# Reshaping a nanobody against a response regulator

The target is a response regulator with a CheY-like receiver domain and a winged-helix DNA-binding domain.

Target sequence: MATILIIDDSPTDVRVFTTLLERAGHQVVAVSSAEEGIERVRTDMPNLVIMDVIMPGMNGFQATRTLTRDPKTQNVPIVMITTKSMETDRVWGLRQGARAFITKPVNEKELLACINELLPSEK

Starting nanobody, numbered sequentially along the chain: QVQLVESGGGLVQPGGSLRLSCAASGFTGTIIASSWVRQAPGEGFEWVSSILSDGSIYDGDSAKGRFTTSRDDAKNTLYLQMSNLQPEDTGVYYCATLLRITPSIFRNSWGQGTQVTVSS

Predicted starting complex, target first:
Amino acid sequence: MATILIIDDSPTDVRVFTTLLERAGHQVVAVSSAEEGIERVRTDMPNLVIMDVIMPGMNGFQATRTLTRDPKTQNVPIVMITTKSMETDRVWGLRQGARAFITKPVNEKELLACINELLPSEK
Amino acid sequence: QVQLVESGGGLVQPGGSLRLSCAASGFTGTIIASSWVRQAPGEGFEWVSSILSDGSIYDGDSAKGRFTTSRDDAKNTLYLQMSNLQPEDTGVYYCATLLRITPSIFRNSWGQGTQVTVSS
Repeated sequence: MATILIIDDSPTDVRVFTTLLERAGHQVVAVSSAEEGIERVRTDMPNLVIMDVIMPGMNGFQATRTLTRDPKTQNVPIVMITTKSMETDRVWGLRQGARAFITKPVNEKELLACINELLPSEK
Repeated sequence: QVQLVESGGGLVQPGGSLRLSCAASGFTGTIIASSWVRQAPGEGFEWVSSILSDGSIYDGDSAKGRFTTSRDDAKNTLYLQMSNLQPEDTGVYYCATLLRITPSIFRNSWGQGTQVTVSS
């Protein structure tokens, strides 16, 4: 069991990912803005962050860079999930320090496997 | 099971040069891009440069004019030639690869890093 923070301003996406992750046995917290998400990471230190790219205000690339440039939060794995599918988007996500970049649509079993591989080993 | 091994770090004086190498082996996916990332003491990660599968190179602000990224495809080895090094360049230098695992999932794998120390 791990604590996963979802940073995504889409209520539909939040519900889909929350349902999937809770059924897999994880605790899920969701916030709807990058600014709130950064504060929650600093306060709660979740085991993994799911980061949407397209958000009003600060976008997911900027938020990822903020977290990975801060030594306090740099080791929290960040998985970016988005409809953006260009190779340059994926490389840009890597440059910000994301551990994975996932384009929608994605197979649920593949998504869960990717997340489990990135979670700290606490079995 | 990609393995990335960095080497070539060390102690240099300000203004000096180093060449870092990253040997990659054990691929289980397709390499899309390779990058250099560094971490100064007490700071988070800073992206330095990337080289894409087509050979395109993208440099960060810290690399412009001083660092040159290259790749030897026959040896699966990434290089970072660093010149005019300054104390601010001190840190651990990692190589990282972006792998396509599935059509939708891309993962960033990191090496263990090599220490670069610039001091007078």

All the structures and binding effects that follow are computed predictions, not measurements.

## Ala33→Gln/Leu98→Trp

Our first candidate, Ala33→Gln/Leu98→Trp, is predicted to weaken binding severely. The binder's Leu98, in CDR3, normally rests against target Arg90, Val91 and Leu94, while Ala33 in CDR1 grazes that same valine. With both enlarged, no reliable complex emerges, perhaps for lack of room against this helix. The starting design remains our template, the best so far.

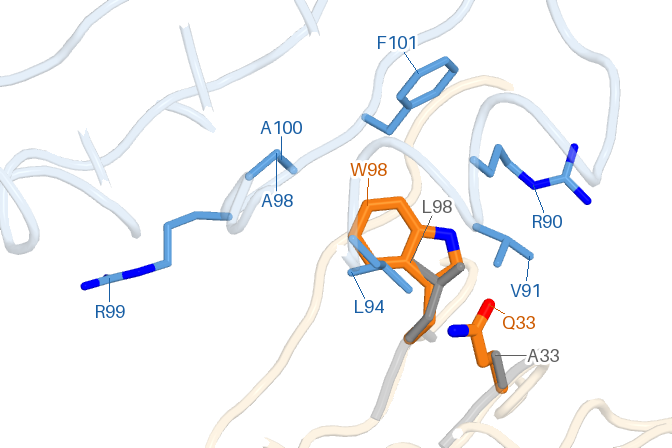
Leu98→Trp and Ala33→Gln, with old side chains gray, new ones orange, and target residues including Arg90, Val91 and Leu94 blue. The close-ups each come from a single predicted structure, whose polar contacts are dashed; the text goes by what most predictions agree on, which may be fewer bonds.

## Arg107→Leu/Asn108→Val

Two CDR3 swaps, Arg107→Leu/Asn108→Val, are predicted to strengthen binding. Leu107 gives up a salt bridge to target Glu117 but still touches target Leu118. Val108 loses a hydrogen bond to the target's Ala98 backbone, yet keeps its packing against Leu94 and Arg99 and its backbone bond to Arg99. Nonpolar side chains may suit this stretch, though we cannot credit either swap alone. This becomes the template.

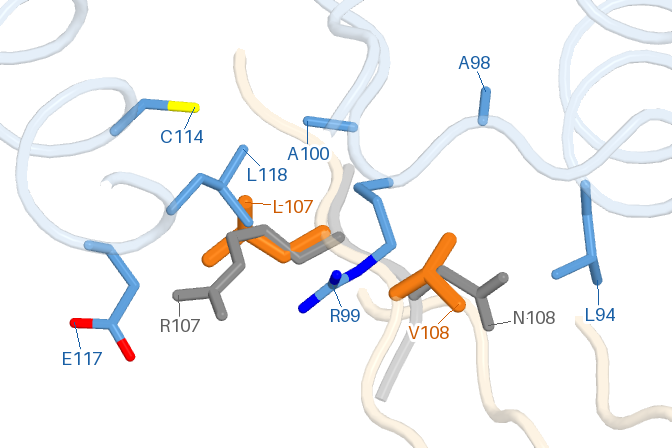
Asn108→Val and Arg107→Leu beside target Leu94, Arg99, Glu117 and Leu118.

## Ile31→Val/Ser104→Gly/Phe106→Trp

With Ile31→Val/Ser104→Gly/Phe106→Trp, predicted binding hardly moves. Binder position 31 makes no lasting contact either way. Gly104 keeps the backbone bond to target Thr103 but sheds serine's other contacts, while Trp106 adds packing against that threonine. Gains and losses may cancel, and the template stays.

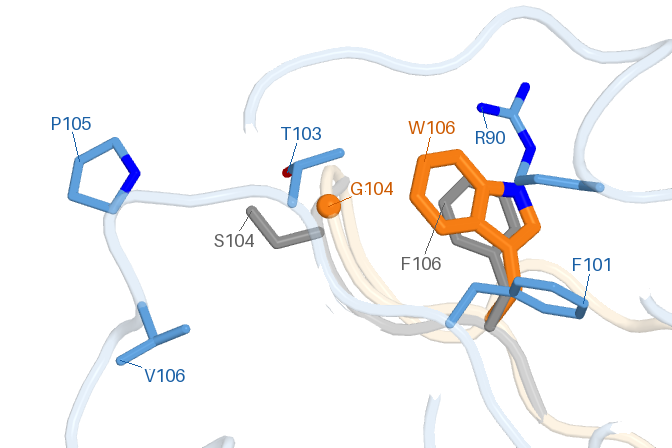
Phe106→Trp and Ser104→Gly near target Arg90, Phe101 and Thr103.

## Asp59→Ser/Leu98→Phe/Ser104→Leu

Next, Asp59→Ser/Leu98→Phe/Ser104→Leu is predicted to weaken binding greatly. In the template, Asp59 only brushes target Arg95, Leu98 meets target Arg90, and Ser104 hydrogen-bonds to the target backbone at Thr103 and Pro105. The candidate cannot be placed reliably, so crowding at 98 or 104 is only a suspicion. We leave it behind.

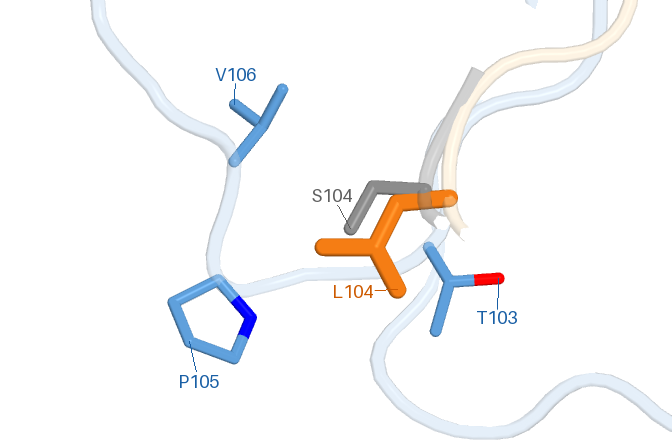
Ser104→Leu beside target Thr103, Pro105 and Val106.

## Ser104→Asp/Ile105→Leu/Phe106→Trp

The combination Ser104→Asp/Ile105→Leu/Phe106→Trp leaves predicted binding about level. Leu105 preserves isoleucine's contacts with target Ile102, Glu110 and Cys114, and Trp106 reaches target Glu87. Asp104, however, brings a negative charge near the target's Glu110, possibly offsetting the extra packing. We keep the template.

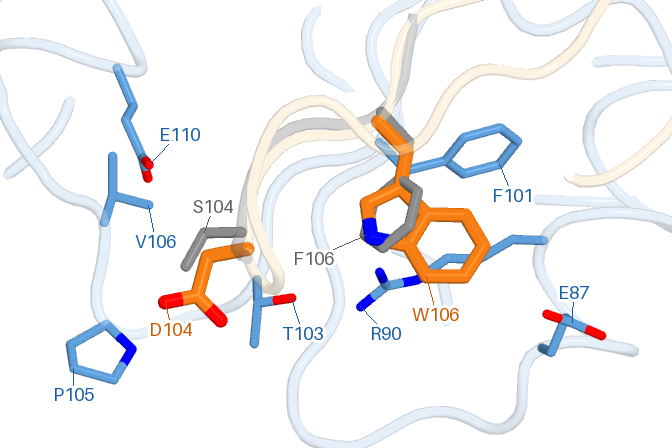
Ser104→Asp and Phe106→Trp with target Glu87, Thr103 and Glu110.

## Ser35→Thr/Ala96→Gly/Thr102→Ala

A large weakening is predicted for Ser35→Thr/Ala96→Gly/Thr102→Ala. The binder's Ser35 and Ala96 lie at the edge of target Leu94, and its Thr102 donates a hydrogen bond to target Glu110. Alanine lacks threonine's hydroxyl, but without a trustworthy structure the cause stays open. None of these swaps is kept.

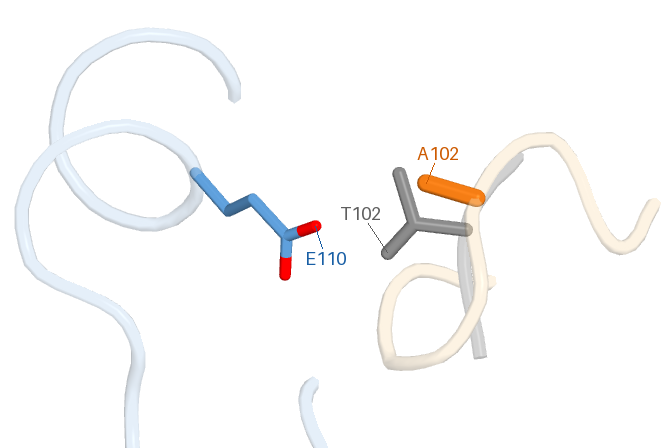
Thr102→Ala beside target Glu110.

## Phe106→Trp

On its own, Phe106→Trp is predicted to weaken binding. The larger ring gains target Glu87 but stops packing against target Phe101, although the backbone bond survives. Nearby, binder Ser104 lets go of target Pro105 and Val106. Both earlier tryptophan candidates also changed position 104 and retained the Phe101 packing, so the cost seems to depend on its neighbors. Phenylalanine stays.

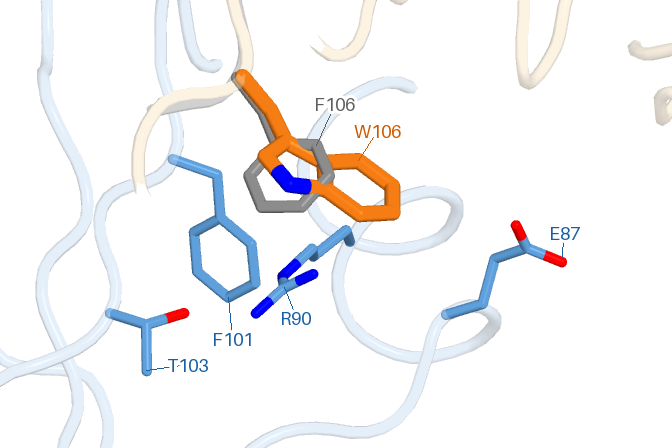
Phe106→Trp among target Glu87, Arg90, Phe101 and Thr103.

## Leu52→Trp/Asp59→Tyr/Val108→Leu

Predicted binding falls steeply with Leu52→Trp/Asp59→Tyr/Val108→Leu. The original residues all face one target helix, at Val91, Arg95 and Leu94 respectively. Every replacement is larger, so crowding is plausible, but there is no dependable complex to inspect. The template stands.

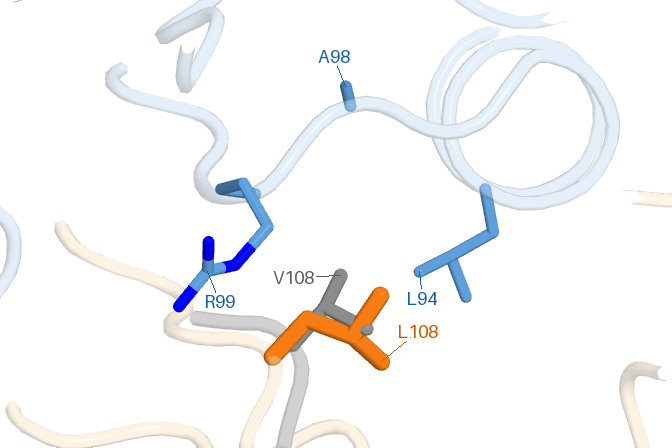
Val108→Leu near target Leu94, Ala98 and Arg99.

## Ala33→Ile/Phe106→Tyr

The pair Ala33→Ile/Phe106→Tyr is predicted to weaken binding. Ile33 settles against target Val91 and Leu94, and Tyr106 retains phenylalanine's contacts, while binder Ile32 loses target Glu87. These contacts do not clearly explain the decline, and we drop both swaps.

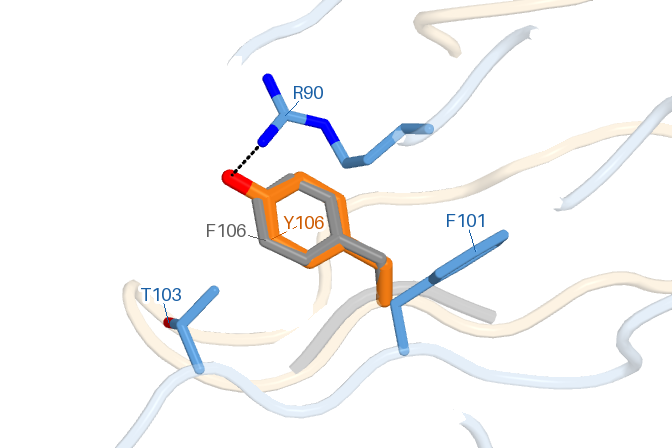
Phe106→Tyr beside target Arg90, Phe101 and Thr103.

## Ile32→His/Ile105→Asp/Leu107→Glu

For Ile32→His/Ile105→Asp/Leu107→Glu, the prediction is far weaker binding. The template's three nonpolar side chains lean on the target: Ile32 on Glu87, Ile105 on Ile102, Glu110 and Cys114, and Leu107 on Leu118. No convincing arrangement emerges afterward, perhaps because the new acids would face target Glu110 and Glu117. We discard the candidate.

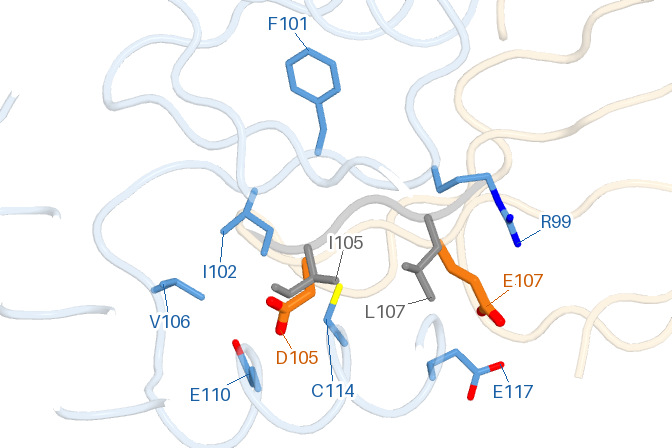
Ile105→Asp and Leu107→Glu, overlaid on the template's pose, near target Ile102, Glu110, Cys114 and Glu117.

## Ala96→Phe

The single swap Ala96→Phe is predicted to weaken binding sharply. Alanine, at the base of CDR3, scarcely reaches target Leu94, whereas phenylalanine packs against it. That added contact does not explain the loss, though the ring might disturb the loop's footing. We retain alanine.

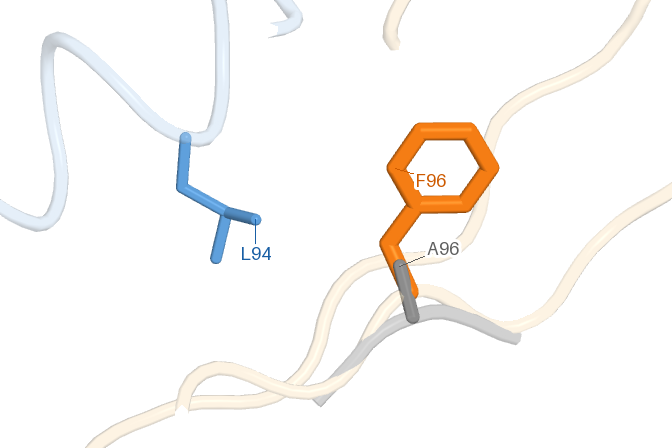
Ala96→Phe beside target Leu94.

## Ser50→Ile/Phe106→Glu/Val108→Ser

With Ser50→Ile/Phe106→Glu/Val108→Ser, modelled binding weakens drastically. Binder Ser50 only skims target Arg95, but Phe106 and Val108 cover the target's Arg90, Phe101, Leu94 and Arg99. Polar replacements probably sacrifice that packing, although the candidate's placement is too uncertain to tell. The template is unchanged.

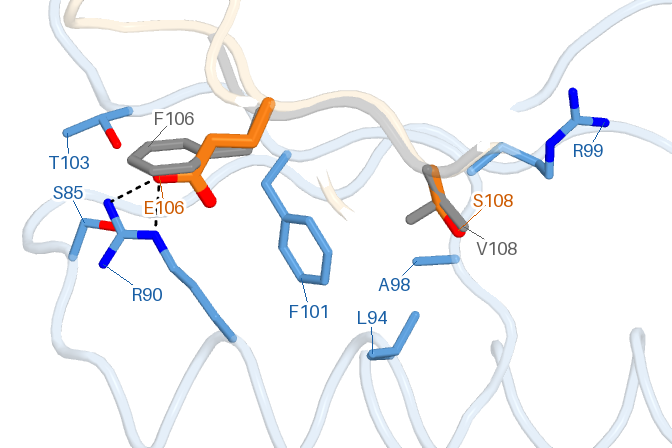
Phe106→Glu and Val108→Ser near target Arg90, Leu94, Arg99 and Phe101.

## Leu52→Arg

In CDR2, Leu52→Arg makes essentially no difference to predicted binding. The side chain trades packing against target Val91 for a salt bridge with target Glu87. It looks like an even exchange, and leucine remains in the template.

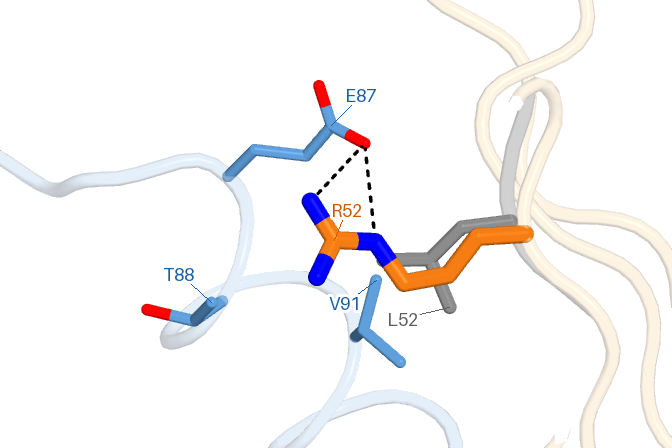
Leu52→Arg with target Glu87, Thr88 and Val91.

## Tyr58→Glu

Also in CDR2, Tyr58→Glu is predicted to strengthen binding. Tyrosine hardly engages target Arg95, while glutamate forms a salt bridge with it, and binder Ser35 now meets target Leu94. Unlike the previous charge pair, this one costs little existing contact, which may be why it pays. We carry Glu58 forward.

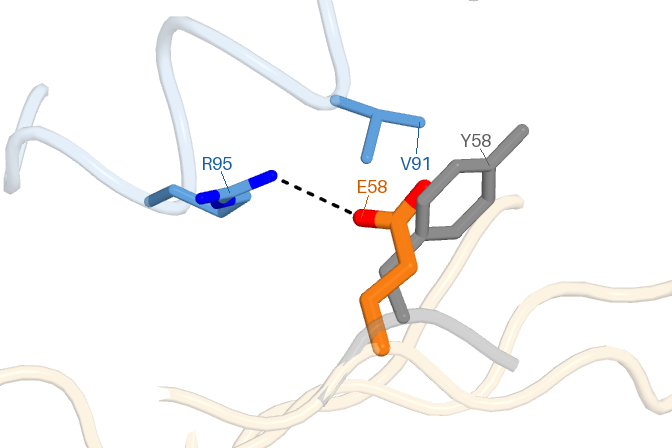
Tyr58→Glu near target Val91 and Arg95.

## Ser56→Thr/Ser104→Gly/Ile105→Leu

Together, Ser56→Thr/Ser104→Gly/Ile105→Leu give stronger predicted binding. Binder position 56 has no consistent contact before or after. Gly104 loses serine's bond to target Pro105, keeps its backbone pairing with target Thr103, and adds a bond from its backbone to target Glu110. Leu105 leaves the target's Ile102 but holds Glu110 and Cys114, while binder Leu107 gains target Glu117. The loop may seat better, though no single swap is isolated. This is our new template.

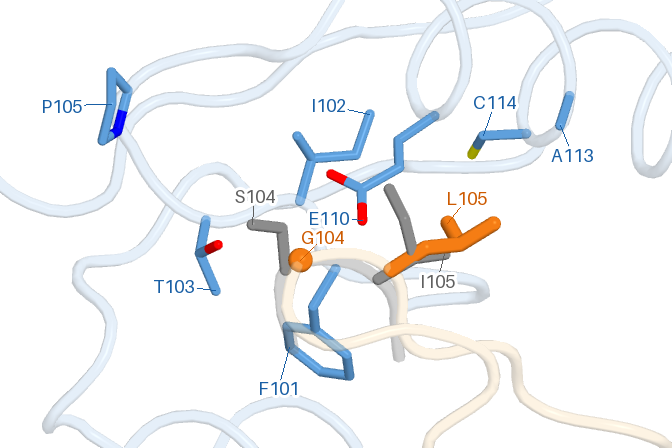
Ile105→Leu and Ser104→Gly beside target Ile102, Thr103, Glu110 and Cys114.

## Gly104→Ser/Leu105→Ala

The candidate Gly104→Ser/Leu105→Ala is predicted to weaken binding greatly. Ser104 still bonds to target Thr103 and Glu110, but Ala105 loses leucine's packing against target Glu110 and Cys114. Farther away, binder Glu58 loses its salt bridge and Leu98 leaves target Leu94. Since earlier templates tolerate serine at 104, the shortened side chain at 105 is the likelier cause. We keep neither swap.

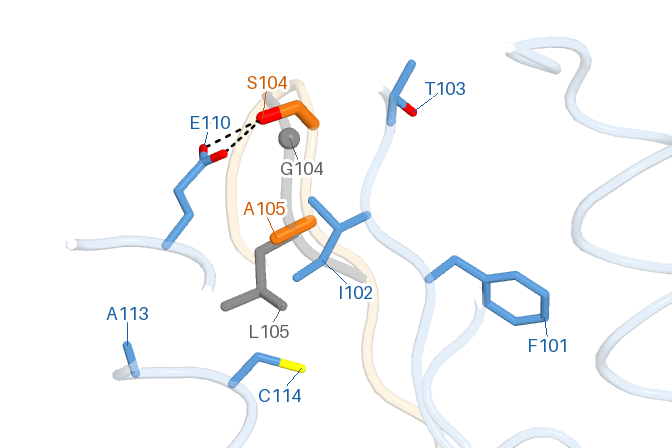
Gly104→Ser and Leu105→Ala near target Thr103, Glu110 and Cys114.

## Ser56→Thr/Tyr58→Glu/Ser104→Gly/Ile105→Leu/Arg107→Leu/Asn108→Val

The best design overall carries these six swaps and is predicted to bind far more strongly than the start, in a confidently modelled complex.

Final sequence: QVQLVESGGGLVQPGGSLRLSCAASGFTGTIIASSWVRQAPGEGFEWVSSILSDGTIEDGDSAKGRFTTSRDDAKNTLYLQMSNLQPEDTGVYYCATLLRITPGLFLVSWGQGTQVTVSS

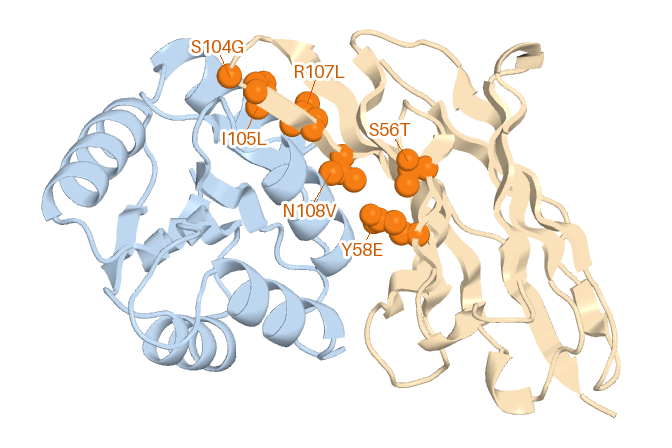
The final complex, with the target pale blue, the binder pale orange, and side chains that differ from the start as orange spheres.

So what does this target want? The predictions favor a CDR3 whose backbone pairs with the target's, from binder positions 104, 106 and 108 to target Thr103, Phe101 and Arg99. Along that stretch they favor glycine at 104 together with leucine at 105, phenylalanine at 106, and the nonpolar pair Leu107 and Val108. Binder Leu98 adds packing against target Arg90, Leu94 and Phe101, and Thr102 supplies a hydrogen bond to target Glu110.

Outside CDR3, they favor an acid at binder position 58, facing target Arg95, while position 52 accepts leucine or arginine. The framework's Gln39, Gly44, Phe45 and Trp47 also meet the target, though no candidate tests them.

The predictions argue against a bulky ring at binder position 96 and a lone tryptophan swap at 106. Less certainly, because those swaps come in groups, they disfavor aromatics at 98, alanine at 105, and acids across 105 to 107.